# Designing a minibinder for a FliN-like protein

The target is the flagellar motor switch protein FliN-like C-terminal domain-containing protein.

Target sequence: MTASTLLSPSPPSLPRLSANEARARTLIARHGADLQVTLAPLAGADAEPAQWRLGFTPGVAEALRQSATLSADLEWAGARLRLGLPASAADAWLAARLPDVDVGALPPALVSTAIETLVAEVVAGLAEVSPGGPLRVVGRDGPASALAHGWTVAARHPVNGASIYATLDTDGLGLMLLAGLVGRAAPTANEIDLDAVPVRIRACLGWTHLTAAELRGLAPRDTLFLDHCLVSPDGELWLGADGQGLRVRRQDSSYLVTQGWTSLMTETPQPPQDAEAGAQTPLDIDAIPVRLTFELGERQITLGELRKLQPGETFDLERPLADGPVLVRANGALVGSGELVEIDGRIGVTLHRLGKAGA

Starting binder: SPSKEINEEVVERLVEIIKKYYPEFSDEEIREEVRRQIREVINNPDFDVETKEDFKTLAKVLLYVFNVRSIELRQAQ

Every structure here is a prediction, and every verdict on binding comes from computation rather than measurement.

## Trial 1

What happens on changing binder valine 41 to phenylalanine and tyrosine 64 to glutamate? Val41 touches target Pro107 and Leu110. Tyr64 lies among target Leu42, Arg97, Leu98, Thr117 and Leu118, and hydrogen-bonds to Glu121.

The pair is computed to be strongly unfavorable, so the starting design remains the incumbent. No reliable binding arrangement emerges. Glutamate may be repelled by target Glu121, or phenylalanine may crowd its site.

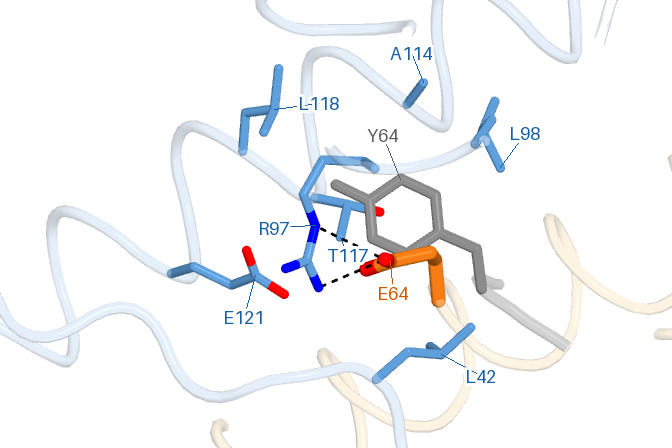
Tyrosine 64 to glutamate near target Arg97, Leu98 and Glu121, with the old side chain gray, the new one orange and target residues blue. Dashes in these pictures mark polar contacts in a single prediction; the description keeps to bonds found in a majority of the models.

## Trial 2

How do valine 61 to phenylalanine and asparagine 67 to isoleucine fare? Val61 grazes target Leu98, Leu106, Leu110 and Thr113, while Asn67 meets target Leu42.

The calculation disfavors them, and both are dropped. Phe61 contacts target Leu110, Thr113 and Ala114, and Ile67 keeps Leu42. However, binder Gln37 loses its hydrogen bond to target Thr113, perhaps because the ring displaces its neighbors.

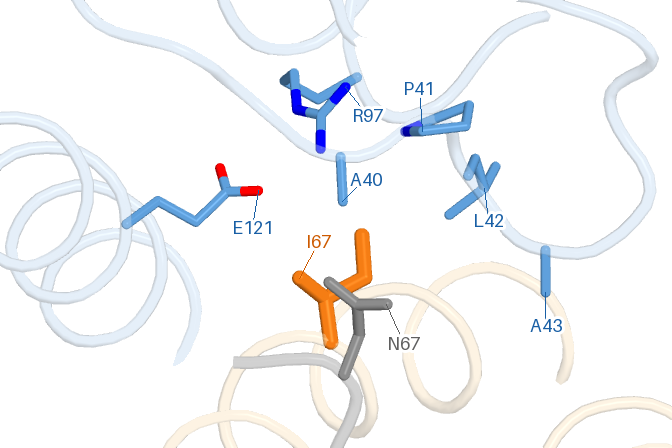
Asparagine 67 to isoleucine beside target Leu42, Arg97 and Glu121.

## Trial 3

What about tyrosine 22 to phenylalanine with glutamate 40 to tyrosine? Tyr22 rests on target Ala43, and Glu40 brushes target Ala109.

The pair is computed to be roughly neutral, leaving the incumbent in place. Phe22 keeps its contact and Tyr40 leans on target Ala109. The hydroxyl at position 22 may be dispensable.

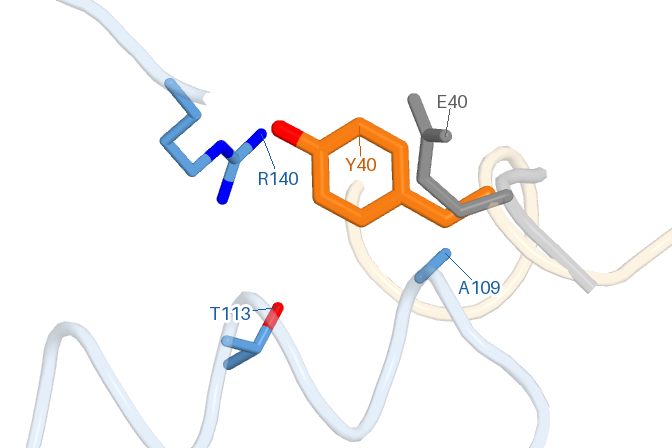
Glutamate 40 to tyrosine near target Ala109 and Thr113.

## Trial 4

What follows from asparagine 44 to histidine, valine 61 to isoleucine and glutamine 75 to methionine? Asn44 skims target Pro107 and Pro108, and Val61 sits loosely near target Leu106 and Leu110. Gln75 hydrogen-bonds to target Glu128 and the Ala124 backbone.

This set is favored by the calculation and becomes the incumbent. His44 settles against target Pro107, Ile61 against Leu106 and Leu110, and Met75 along Ala124, Ala127 and Glu128. Closer packing plausibly outweighs the lost hydrogen bonds, though the credit cannot be divided.

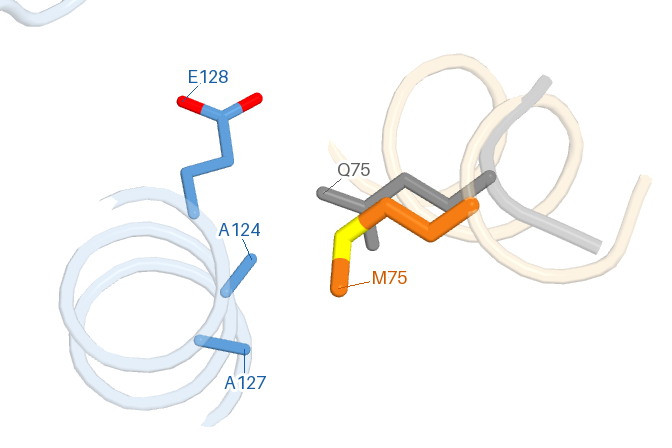
Glutamine 75 to methionine beside target Ala124, Ala127 and Glu128.

## Trial 5

How does the binder take leucine 58 to arginine, lysine 60 to arginine and leucine 63 to tryptophan? Leu58 touches target Leu110, and Leu63 grazes Ala43. Lys60 contacts target Val101 and forms a salt bridge with Asp100.

The calculation strongly disfavors the combination, and the incumbent stays. The complex cannot be modelled with confidence. A charge against target Leu110 is one suspect, and tryptophan's bulk is another.

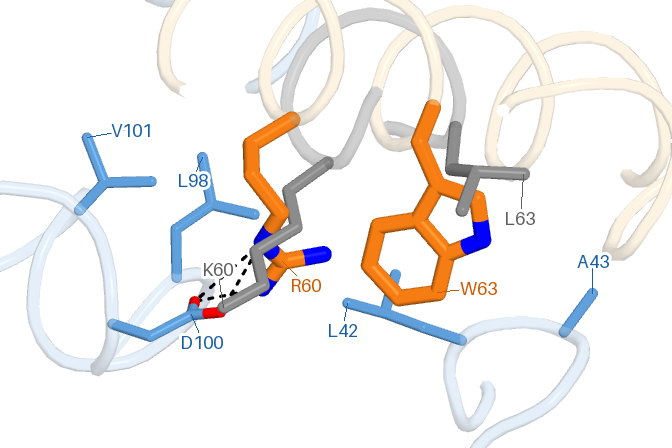
Lysine 60 to arginine and leucine 63 to tryptophan near target Ala43, Asp100 and Val101.

## Trial 6

What comes of histidine 44 to valine, phenylalanine 47 to methionine and lysine 60 to phenylalanine? His44 and Phe47 share target Pro107, Phe47 also covers Leu110, and Lys60 pairs with Asp100.

These edits are computed to be unfavorable and are discarded. Each new side chain keeps its neighbors, but the salt bridge disappears, and binder Val41 and Leu58 lose target Pro107 and Leu110, respectively. Either kind of loss could matter.

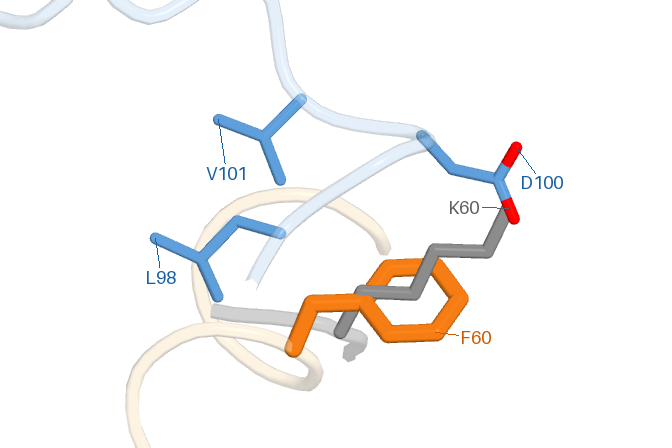
Lysine 60 to phenylalanine beside target Asp100 and Val101.

## Trial 7

What do asparagine 67 to histidine and methionine 75 to arginine do? Asn67 touches target Leu42, while Met75 lies along target Ala124, Ala127 and Glu128.

The calculation favors the pair, making it the incumbent. His67 adds contact with target Ala40 and hydrogen-bonds to Arg97 and Glu121. Arg75 hydrogen-bonds to the backbone of target Ala124 and Ala127 and lies against acidic Glu128. Both side chains seem to combine reach with suitable polar groups.

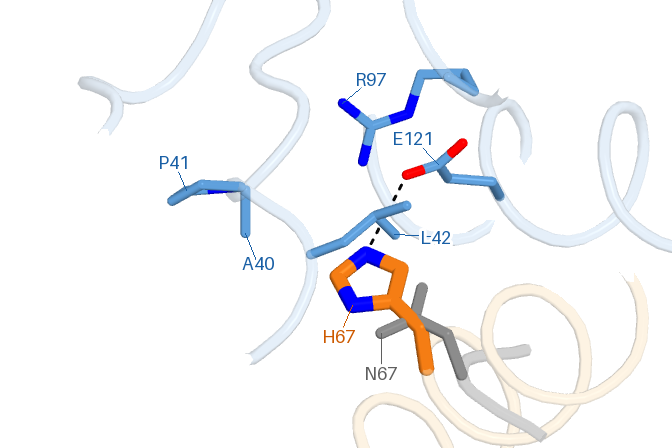
Asparagine 67 to histidine among target Ala40, Leu42, Arg97 and Glu121.

## Trial 8

Where do glutamate 40 to lysine, phenylalanine 47 to leucine and tyrosine 64 to arginine lead? Glu40 touches target Ala109, and Phe47 covers Pro107 and Leu110. Tyr64 lies among target Arg97, Leu98, Thr117 and Leu118, hydrogen-bonded to Glu121.

The result is computed to be strongly unfavorable, and nothing is kept. Lys40 hydrogen-bonds to target Thr113, but Leu47 loses Leu110. Arg64 forms a salt bridge with target Glu121, yet loses Leu118 and approaches positive Arg97. A site flanked by opposite charges probably suits a neutral ring better than either charge.

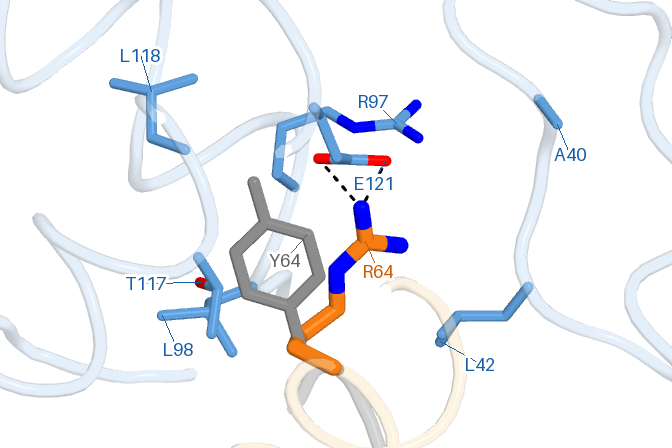
Tyrosine 64 to arginine among target Arg97, Leu98, Leu118 and Glu121.

## Trial 9

What is the effect of phenylalanine 47 to tyrosine and valine 65 to threonine? Phe47 covers target Pro107 and Leu110, and Val65 lightly touches target Thr113 and Thr117.

Both are set aside, as the calculation disfavors the pair. The new residues keep those contacts, but binder Gln37 loses target Thr113 and binder Ile61 loses target Leu106. Added hydroxyls may unsettle this largely nonpolar region.

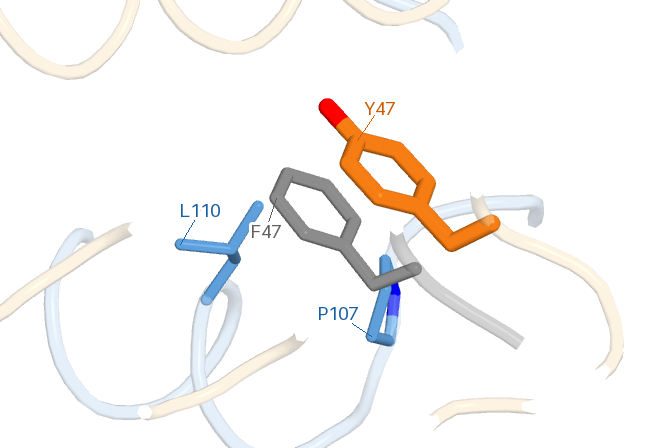
Phenylalanine 47 to tyrosine beside target Pro107 and Leu110.

## Trial 10

How about tyrosine 21 to lysine with arginine 75 to glutamine? Tyr21 spans target Ala43 and Gly44. Arg75 hydrogen-bonds to the backbone of target Ala124 and Ala127 and touches Glu128.

The pair is computed to be unfavorable, so the incumbent holds. Lys21 keeps only target Ala43, and Gln75 only Ala124. Reduced coverage at either site could explain the outcome.

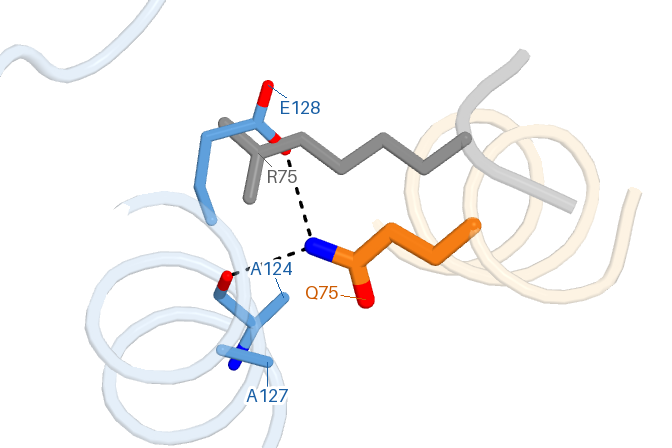
Arginine 75 to glutamine near target Ala124, Ala127 and Glu128.

## Trial 11

What results from tyrosine 22 to leucine, phenylalanine 47 to glutamine and leucine 58 to phenylalanine? Tyr22 meets target Ala43, Phe47 meets Pro107 and Leu110, and Leu58 also meets Leu110.

Strongly disfavored by the calculation, the set is dropped. Leu22 and Phe58 keep their partners, but Gln47 only skims target Pro107 and Pro108. Binder Glu40, His44 and Ile61 also lose contacts, suggesting that the nonpolar cluster has loosened.

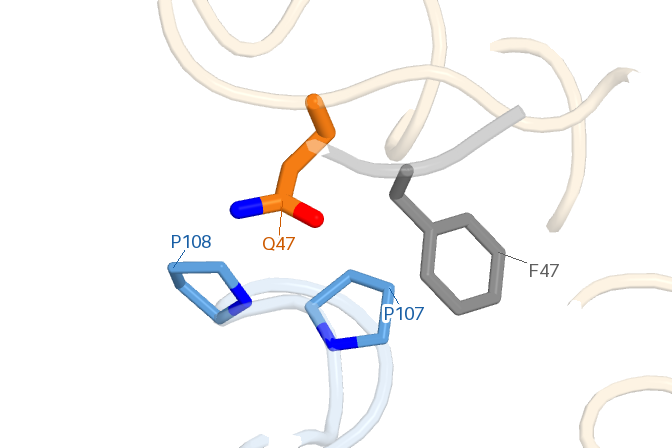
Phenylalanine 47 to glutamine near target Pro107 and Pro108, with the old binder superimposed on the new pose.

## Trial 12

What happens with glutamate 40 to alanine and isoleucine 71 to methionine? Glu40 touches target Ala109, and Ile71 grazes target Ala124.

The calculation finds little difference, and the incumbent remains. Met71 rests on target Ala124, while Ala40 hardly reaches Ala109. Binder His67 and Arg75 lose hydrogen bonds to target Glu121 and Ala124, respectively, so gains and losses may cancel.

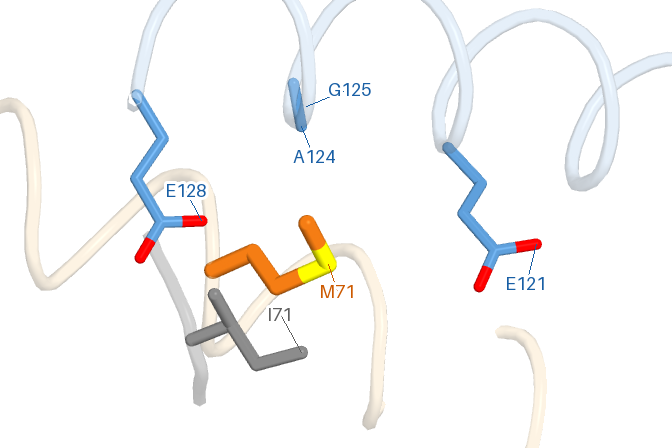
Isoleucine 71 to methionine near target Glu121, Ala124 and Glu128.

## Trial 13

How do histidine 44 to glutamate and phenylalanine 47 to methionine compare? Both original rings touch target Pro107, and Phe47 also reaches Leu110.

The edits are computed to be unfavorable and go no further. Their own contacts persist, but binder Ile61 loses target Leu106 and Leu110. Flexible side chains may support this patch less well than rings.

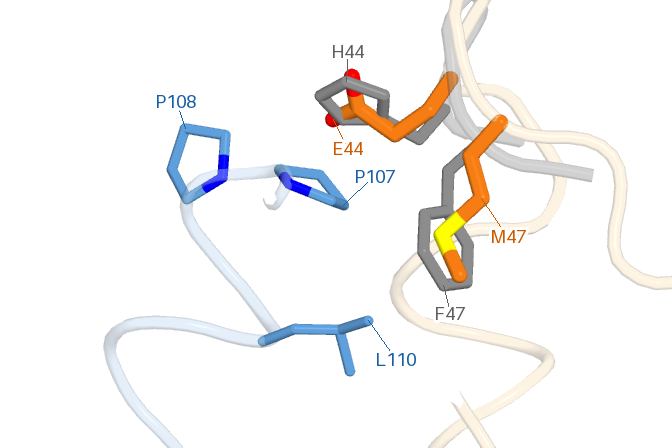
Histidine 44 to glutamate and phenylalanine 47 to methionine near target Pro107, Pro108 and Leu110.

## Trial 14

What about glutamate 40 to asparagine and valine 65 to isoleucine? Glu40 contacts target Ala109, and Val65 brushes target Thr113 and Thr117.

This pair is disfavored by the calculation and is not retained. Asn40 keeps target Ala109 and Ile65 presses against Thr113, which does not explain the decline. Farther away, binder Arg75 loses target Glu128 and its hydrogen bond to Ala124.

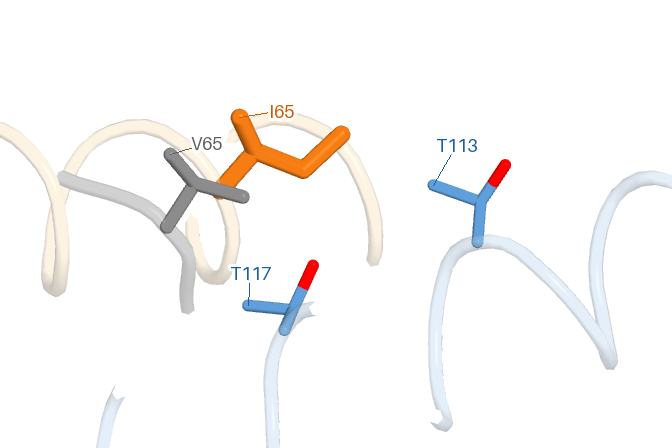
Valine 65 to isoleucine beside target Thr113 and Thr117.

## Trial 15

What follows from valine 41 to alanine and lysine 60 to arginine? Val41 touches target Pro107 and Leu110. Lys60 contacts target Val101, pairs with Asp100 and hydrogen-bonds to the Pro99 backbone.

The change is computed to be unfavorable, and the incumbent stands. Ala41 no longer reaches target Pro107, and Arg60 keeps the salt bridge but loses the backbone bond. Both original side chains may simply fit better.

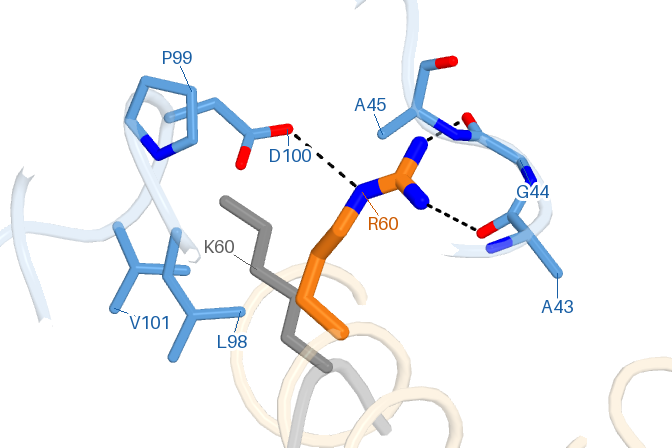
Lysine 60 to arginine near target Pro99, Asp100 and Val101.

## Trial 16

How do glutamate 40 to leucine and leucine 73 to lysine fare? Glu40 touches target Ala109, while Leu73 has no consistent target contact.

The calculation favors them, and both enter the incumbent. Leu40 rests on target Ala109, and binder Ile61 gains target Thr113. Leucine plausibly suits alanine's methyl group, but tyrosine made this contact with no net benefit in trial 3. Lys73 has no lasting target partner and could contribute indirectly.

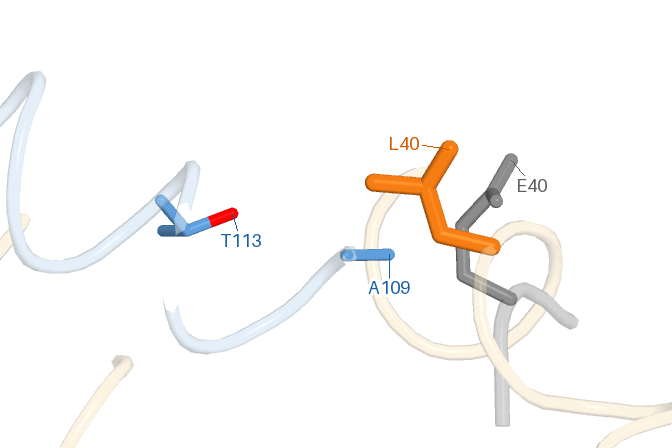
Glutamate 40 to leucine beside target Ala109 and Thr113.

## The final design

The best design comes from trial 16 and is computed to be far more favorable than the start, with a confidently predicted interface. It carries Leu40, His44, Ile61, His67, Lys73 and Arg75.

Final binder: SPSKEINEEVVERLVEIIKKYYPEFSDEEIREEVRRQIRLVINHPDFDVETKEDFKTLAKILLYVFHVRSIEKRRAQ

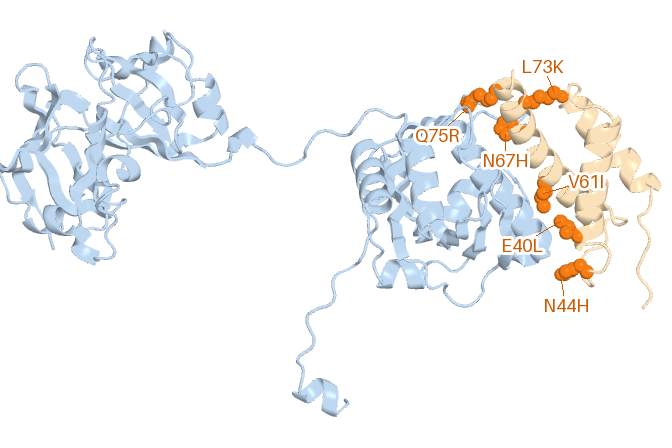
The final complex, with the target pale blue, the binder pale orange and side chains that differ from the start as orange spheres.

## What this target wants

Because edits came in groups, individual preferences are inferences. The predictions favor a close-fitting cluster of binder Leu40, Val41, His44, Phe47, Leu58 and Ile61 over target Leu106, Pro107, Ala109 and Leu110. They also favor a neutral aromatic at binder position 64, where tyrosine lies against target Leu98 and Leu118 and hydrogen-bonds to Trp93 and Glu121. Binder Val68 sits alongside on target Thr117 and Ala120, and binder Tyr21 and Tyr22 cover target Ala43.

Around these, the predictions favor hydrogen-bonding side chains: Gln37 for target Thr113, Lys60 for the Pro99 backbone, His67 for Glu121 and the Ala40 backbone, and Arg75 for the backbone of Ala124 and Ala127.

They argue against charge at binder positions 58 and 64, against replacing Phe47, against shrinking or greatly enlarging Val41, and against a bulky ring at position 61.